# Designing a minibinder for an archaeal Mrr domain protein

A phenylalanine on a β-strand, flanked by hydrophobic side chains with charged helices nearby, marks this site. The target is a type IV Mrr restriction endonuclease domain-containing protein from a Candidatus Bathyarchaeota archaeon.

Target sequence: MEPEVHLIEKYFQEILHCFTMTNVRLKRGKEIDLLAINPMTGEKFHVEARVATSRGFALREKDTYTSQGRPHRRGLDYFAKEKFDHLTVVEKIRELFGSSDYRKVLIVWNTEDNFAHLPQLAKEKYNIEIWGIRHLLREFMKTRITTGSRDDILRTMELVSSILHEEKILKLDRL

Starting 65-residue binder: MKEEEKRKKIYRRYLREINRFLKNHPELAIEAFKIIVKKFKKNPKPTEDFFKEVIKLLKKIKKKS

Backbone model:
Amino acid sequence: MEPEVHLIEKYFQEILHCFTMTNVRLKRGKEIDLLAINPMTGEKFHVEARVATSRGFALREKDTYTSQGRPHRRGLDYFAKEKFDHLTVVEKIRELFGSSDYRKVLIVWNTEDNFAHLPQLAKEKYNIEIWGIRHLLREFMKTRITTGSRDDILRTMELVSSILHEEKILKLDRL
Amino acid sequence: MKEEEKRKKIYRRYLREINRFLKNHPELAIEAFKIIVKKFKKNPKPTEDFFKEVIKLLKKIKKKS
């Protein structure tokens, strides 16, 4: 499991109070990153992650290509067509949820326009919500989930949160 | 509101247990997820006993597999 998918999984479970399935394999090598349902509200989600932080990846509307014409970075159009709206994917989700009424969420590190316009375009054109992984991380740290959990991600988030608090206190004391 | 915080901790524990079952039994996850969706759709305000019933059903599916 990719680390970013595991983090998103725990966000949906612990913050959004969902049951989740991750890495749902389909025919011909297709895969759904995460499905979630909130049992208290009936709210359902299909979630895909594009959270490469290396080299400052930022989501664009369209694919980019190398100078040799090979695909370099997938854009919103690719995710809409191949991850969310592909017939095989839609049919599987309808089987699992018993409904076509669910939210489509693409989770990214950043957009090329720093979330100024691309999220609105995604919603209007494809009915896709774009969420920022940094916001999810901030909510994790604010919530202060005290789990006593054996879960590695939750324990790691607790440690990181503690270090950030300590560093702020130390810097304030020096002023 | 000590009682409300205690109730939230109990619900989180059951949610974690059910999510662990789904992760640990990928071959059963589709059937289990359908049962979970169906059961919770009928119960907009589930109790602790309801969560225990769901867990019992999931274990029953495991035994039949």
């Amino acid at each position: 499991m990719e680390p970013e998918v595991h983090l998103i999984e725990k966000y949906f479970q612990e913050i959004l109070h969902c049951f989740t399935m991750t890495n749902v394999r389909l025919k011909r090598g297709k895969e759904i990153d995460l499905l979630a349902i909130n049992p208290m509200t009936g709210e359902k989600f299909h979630v895909e992650a594009r959270v490469a932080t290396s080299r400052g990846f930022a989501l664009r509307e369209k694919d980019t290509y190398t100078s040799q014409g090979r695909p370099h970075r997938r854009g919103l159009d690719y995710f809409a067509k191949e991850k969310f709206d592909h017939l095989t994917v839609v049919e599987k989700i309808r089987e699992l949820f018993g409904s076509s009424d669910y939210r489509k969420v693409l989770i990214v590190w950043n957009t090329e326009d720093n979330f100024a316009h691309l999220p609105q375009l995604a919603k209007e054109k494809y009915n896709i919500e774009i969420w920022g992984i940094r916001h999810l991380l901030r909510e994790f740290m604010k919530t202060r989930i005290t789990t006593g959990s054996r879960d590695d991600i939750l324990r790691t988030m607790e440690l990181v949160s503690s270090i950030l608090h300590e560093e702020k206190i130390l810097k304030l004391d020096r002023l | 509101m000590k009682e409300e915080e205690k109730r939230k901790k109990i619900y989180r524990r059951y949610l974690r247990e059910i999510n662990r079952f789904l992760k640990n039994h990928p071959e059963l996850a589709i059937e289990a997820f359908k049962i979970i969706v169906k059961k919770f759709k009928k119960n907009p305000k589930p109790t602790e006993d309801f969560f225990k019933e769901v867990i019992k059903l999931l274990k029953k599916i495991k035994k039949k597999s």

All structures and outcomes here are computed, not measured, and real binding may differ. Each step mutates the reference, the best design so far, which changes only where stated.

## Helix 2 and its neighbors

Problem: What does I18V+K34L+V37A do to the starting binder?

Solution: Predicted binding is much weaker, with no reliable pose. Binder Ile18 originally touches target Phe19, and Lys34 pairs with target Glu95. Trimming hydrophobic side chains and removing that charge may both cost.

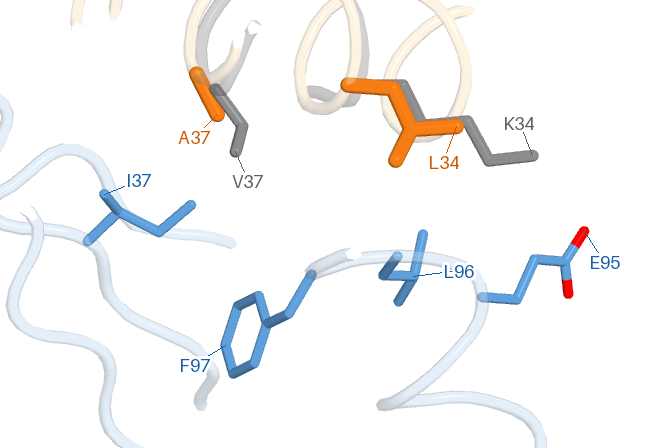
K34L and V37A near target Ile37, Glu95, Leu96 and Phe97, with old side chains gray, new ones orange and target residues blue. Each close-up shows one of several predicted models, with close polar atoms joined by dashes; a bond that most other predictions lack is treated as absent in the text.

Problem: How does K23S+A29L+I30V fare?

Solution: Predicted affinity decreases, and the placement is uncertain. Serine cannot replace binder Lys23's salt bridge to target Glu9, a possible cause, since the other two positions only graze the target.

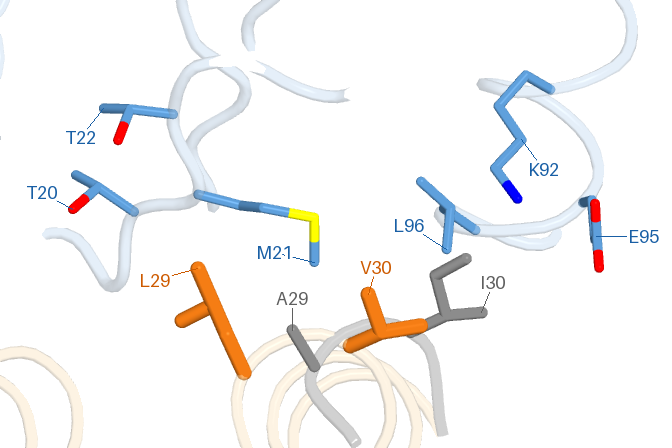
I30V and A29L near target Met21, Lys92 and Leu96.

Problem: What about I30D, in helix 2?

Solution: Predicted binding is much stronger, and this becomes the reference. The isoleucine hardly reaches the target, whereas aspartate forms a salt bridge with target Lys92 and packs against Leu96. That pairing apparently outweighs the nearby negative charge of target Glu95.

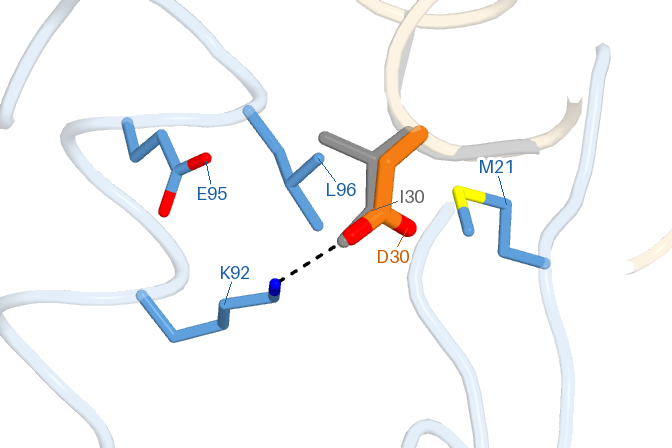
I30D near target Lys92, Glu95 and Leu96.

Problem: What follows from V37L, further along that helix?

Solution: The mutation is computed to be unfavorable. Leucine meets target Ile37 and Phe97 just as valine does, but binder Phe33 loses target Leu96. The extra bulk may disturb neighboring packing.

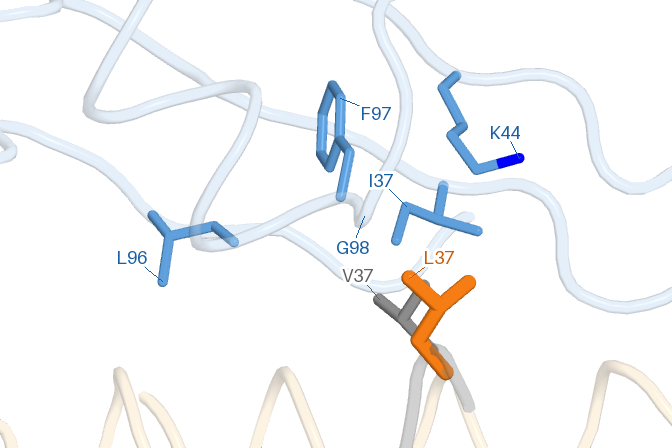
V37L near target Ile37, Leu96 and Phe97.

Problem: How does helix 2 take A29E+I36T+F40M?

Solution: Predicted binding is weaker. Binder Glu29 gains target Met21, and the new methionine reaches target Ile37. Threonine still touches target Phe19 but offers it a more polar surface, one possible cost.

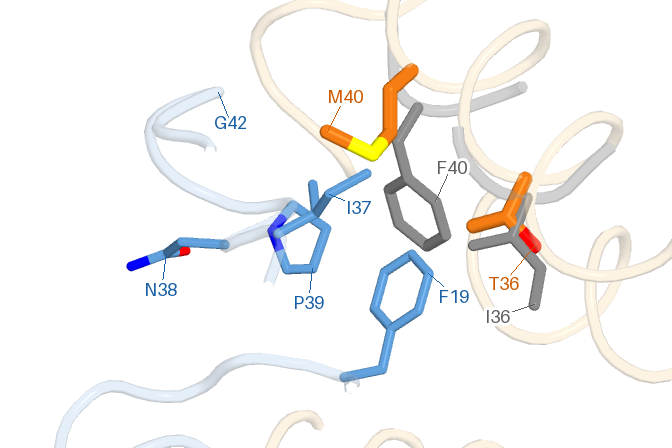
F40M and I36T near target Phe19, Ile37 and Pro39.

Problem: And A29S+F33Y+F40Y?

Solution: Predicted affinity decreases sharply. Both tyrosines hydrogen-bond to the target backbone, yet binder position 33 loses target Thr20 and Leu96, and position 40 loses target Phe19. The new bonds may not repay burying hydroxyls and disrupting packing.

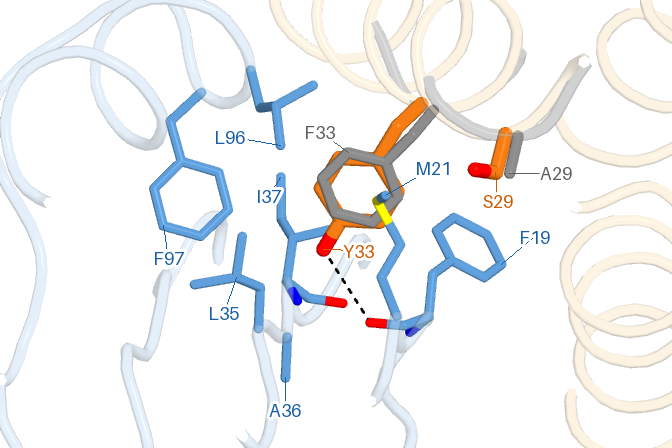
F33Y and A29S near target Phe19, Met21, Ile37 and Phe97.

## Helix 1 along the strand

Problem: What happens with I18Y?

Solution: It is computed to be strongly unfavorable. Tyrosine still touches target Phe19, but binder Asn19 loses its hydrogen bond to the backbone of target Cys18. The larger ring probably nudges the helix out of position.

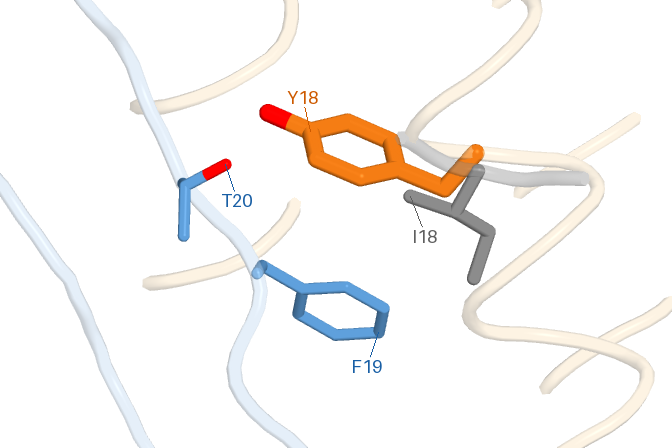
I18Y beside target Phe19 and Thr20.

Problem: What if it comes as R12N+I18Y+K34Y?

Solution: Predicted binding is again much weaker. The binder shifts, and its salt bridges from Arg12 and Arg16 to target Glu14, and from Lys34 to target Glu95, disappear. New tyrosine contacts with target Cys18 and Met21 apparently cannot compensate.

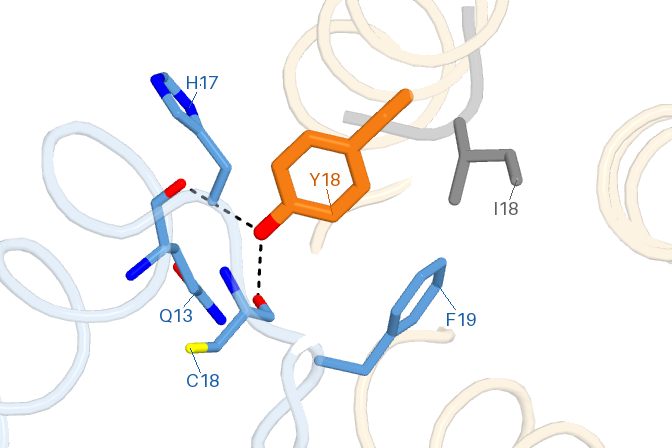
I18Y near target Cys18 and Phe19, with the old binder laid onto the new pose.

Problem: Where does L15G+N19V+L22N lead?

Solution: Predicted affinity falls steeply, and no trustworthy pose emerges. Glycine removes binder Leu15's packing against target His17, Phe19 and Pro39. Valine cannot reproduce binder Asn19's side-chain hydrogen bonding to the backbone of target Cys18 and Thr20. Either loss could matter.

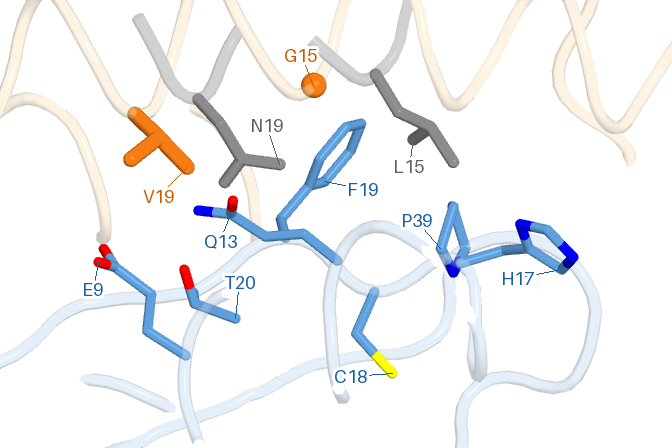
N19V and L15G near target His17, Cys18, Phe19 and Thr20.

## The hydrophobic center

Problem: What does F40M do alone?

Solution: Predicted binding is stronger, giving a new reference. Methionine keeps target Pro39 and trades target Phe19 for Ile37, while binder Phe50 and Phe51, in helix 3, now reach Phe19. The flexible chain plausibly lets that helix settle closer.

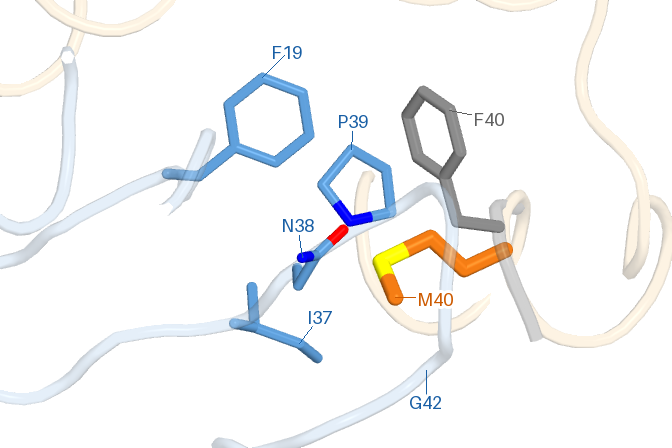
F40M near target Phe19, Ile37 and Pro39.

Problem: How does V37L behave on this reference?

Solution: Predicted affinity is essentially unchanged. Valine here touches target Phe97, and leucine adds target Ile37 and Lys44 without clear benefit. Its earlier penalty is gone, perhaps because methionine at binder position 40 leaves more room.

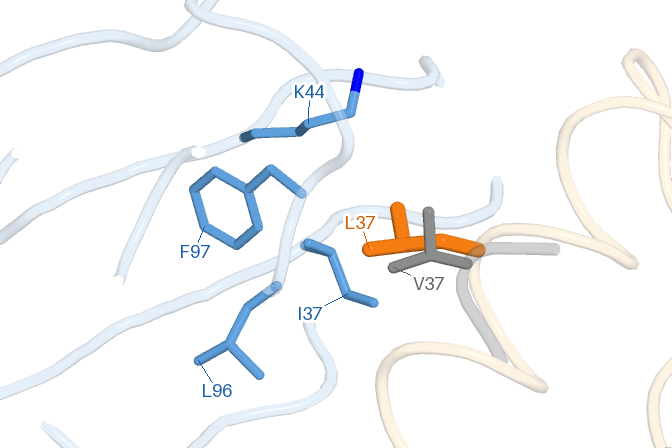
V37L near target Ile37, Lys44 and Phe97.

Problem: What comes of K23Q+F33Q+P46W?

Solution: The set is computed to be highly unfavorable, leaving the pose in doubt. Binder Phe33 nestles among target Phe19, Met21, Ile37, Leu96 and Phe97, a poor home for polar glutamine. Losing the partner for target Glu9, or the loop proline against target Met40, could also contribute.

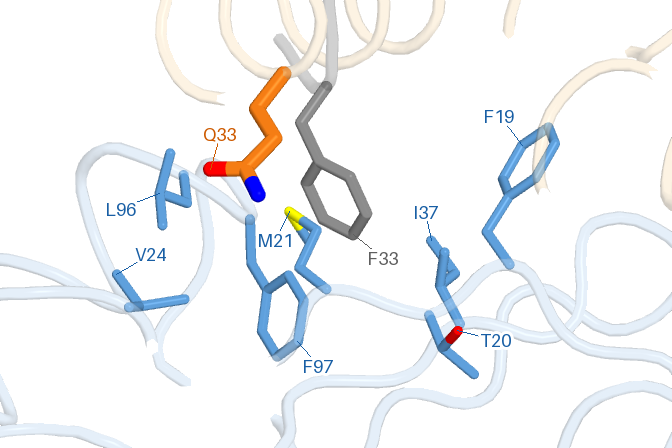
F33Q among target Phe19, Met21, Ile37 and Phe97.

## The rim and the packing beside it

Problem: What is the effect of R12Q+N19H+K34N?

Solution: Predicted binding is far weaker, with no dependable placement. The binder gives up charged partners for target Glu14 and Glu95, and histidine may not fit where binder Asn19 bonds to the target backbone.

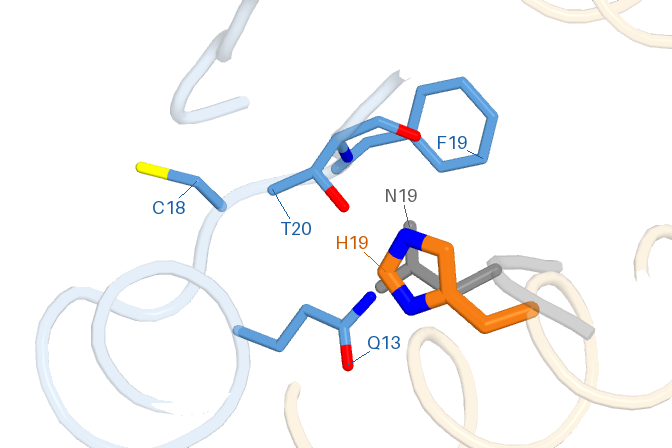
N19H near target Gln13, Cys18, Phe19 and Thr20.

Problem: What does A29E do by itself?

Solution: It is computed to be about neutral. Glutamate packs against target Met21, which alanine only brushes, but gains no salt bridge. This casts suspicion on I36T in the earlier A29E+I36T+F40M, though it is never tested alone.

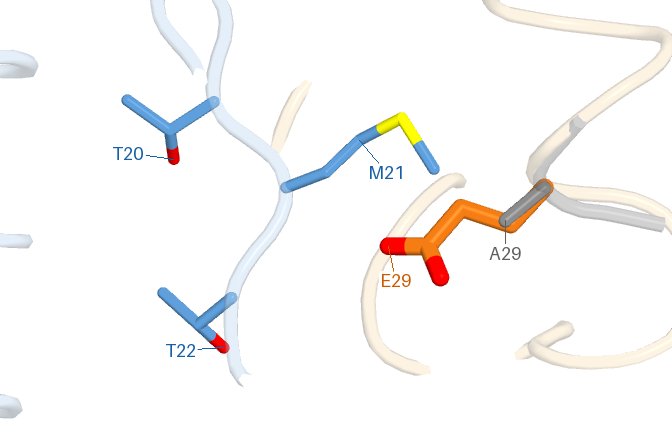
A29E near target Thr20, Met21 and Thr22.

Problem: How does the isomer swap I18L fare?

Solution: Predicted affinity decreases. Leucine loses isoleucine's steady contact with target Phe19, and binder Phe50 and Phe51 lose that ring too. Together with the tyrosine result, this suggests that shape matters at binder position 18.

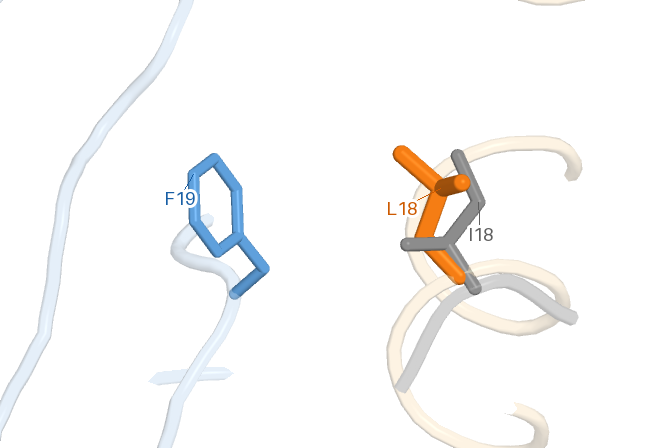
I18L beside target Phe19.

Problem: What about K34N+I36V+K41A?

Solution: Predicted binding weakens. Asparagine cannot keep the salt bridge to target Glu95, and alanine drops binder Lys41's hydrogen bond to the backbone of target Gly98. Valine still touches target Phe19, so the lost lysines are plausible causes.

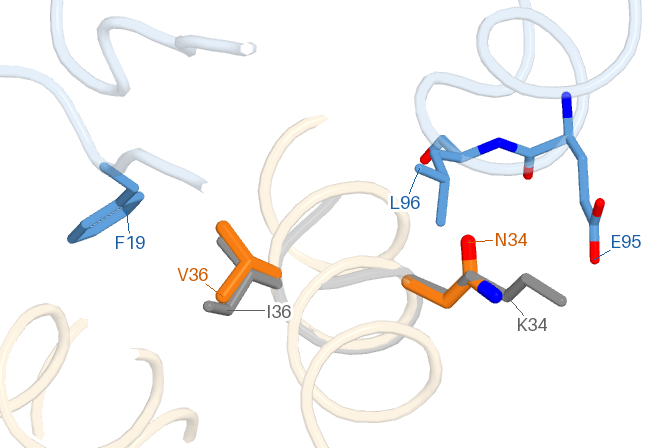
K34N and I36V near target Phe19, Glu95 and Leu96.

Problem: Does K39A, in helix 2, change anything?

Solution: Predicted affinity stays about level. Neither lysine nor alanine holds a steady target contact here, which probably explains the tolerance.

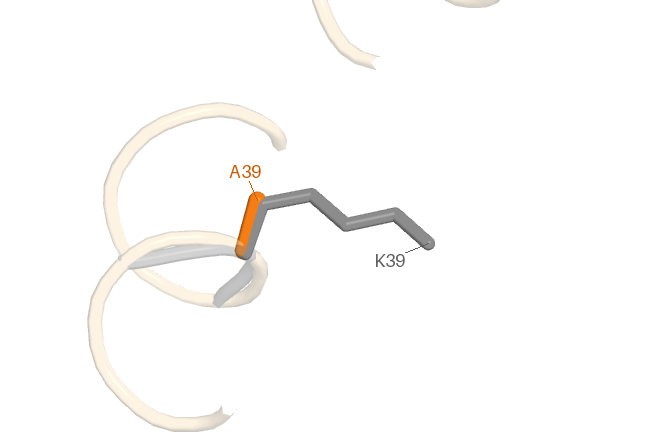
K39A, with no target residue close enough to draw.

Problem: And R16N, in helix 1?

Solution: Predicted binding is about the same, although the salt bridge to target Glu14 is lost. Binder Arg12 also pairs with that glutamate in the reference and may make Arg16 dispensable.

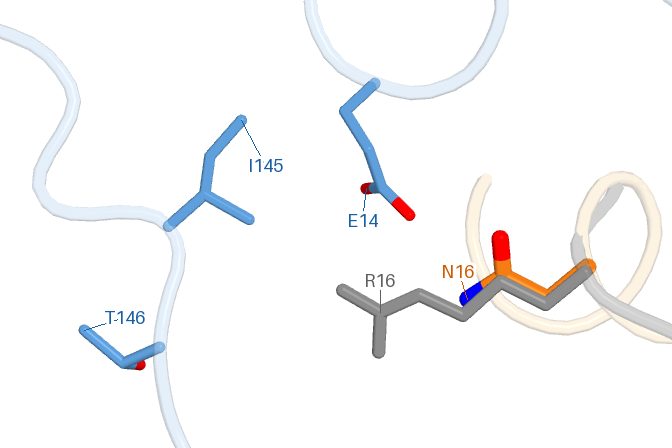
R16N near target Glu14, Ile145 and Thr146.

Problem: What results from Y11F+L15R+V37L?

Solution: Predicted affinity increases, and this becomes the reference. Binder Phe11 keeps target Met40. Arg15 gives up target Pro39 but retains His17 and Phe19, presumably through its long hydrocarbon stem. Leu37 adds target Ile37 and Lys44, while binder Phe33 gains target Leu35 and Arg12 loses target Glu14. Since V37L alone is neutral, the gain probably involves helix 1, but no single mutation can be credited.

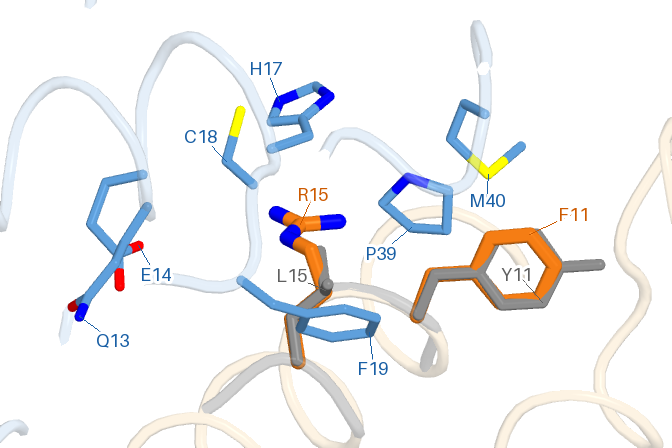
L15R and Y11F near target His17, Phe19, Pro39 and Met40.

## The whole interface

The best design carries Y11F+L15R+I30D+V37L+F40M. Its predicted binding is much stronger than the starting binder's, and its interface is modelled with confidence.

Final sequence: MKEEEKRKKIFRRYRREINRFLKNHPELADEAFKIILKKMKKNPKPTEDFFKEVIKLLKKIKKKS

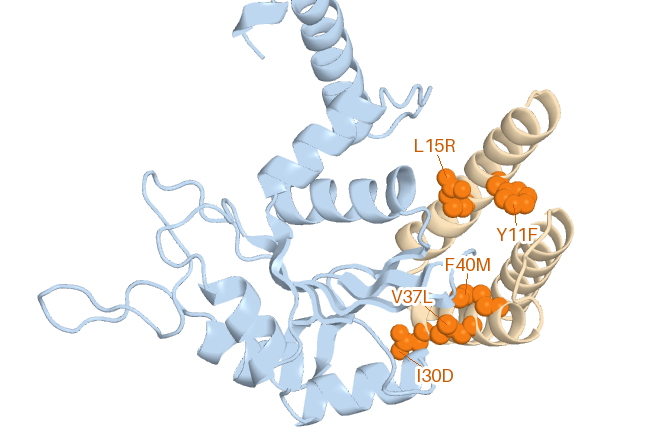
The final complex, with the target pale blue, the binder pale orange and side chains that differ from the start as orange spheres.

The predictions favor a close-fitting hydrophobic cover over target Phe19, Met21, Ile37, Pro39 and Phe97. The binder supplies it with Phe33 at the center, isoleucines at 18 and 36, flexible methionine at 40, and Phe50 and Phe51 from helix 3. Position 37 accepts valine or, alongside that methionine, leucine. Position 15 accepts leucine or, in the combination tested, arginine.

Around this patch, the clearest predicted gain comes from binder Asp30 facing target Lys92. Binder Asn19 against the strand backbone, Lys34 opposite target Glu95 and Lys23 opposite target Glu9 also look worth keeping, though they are only changed in combinations. Binder positions 16, 29 and 39 tolerate the single mutations tried.

The predictions argue against tyrosine or leucine at binder position 18 and, less directly, against polar groups at 33, 36 and 40. Added contacts alone do not guarantee stronger predicted binding, so judge each mutation by what happens to its neighbors as well.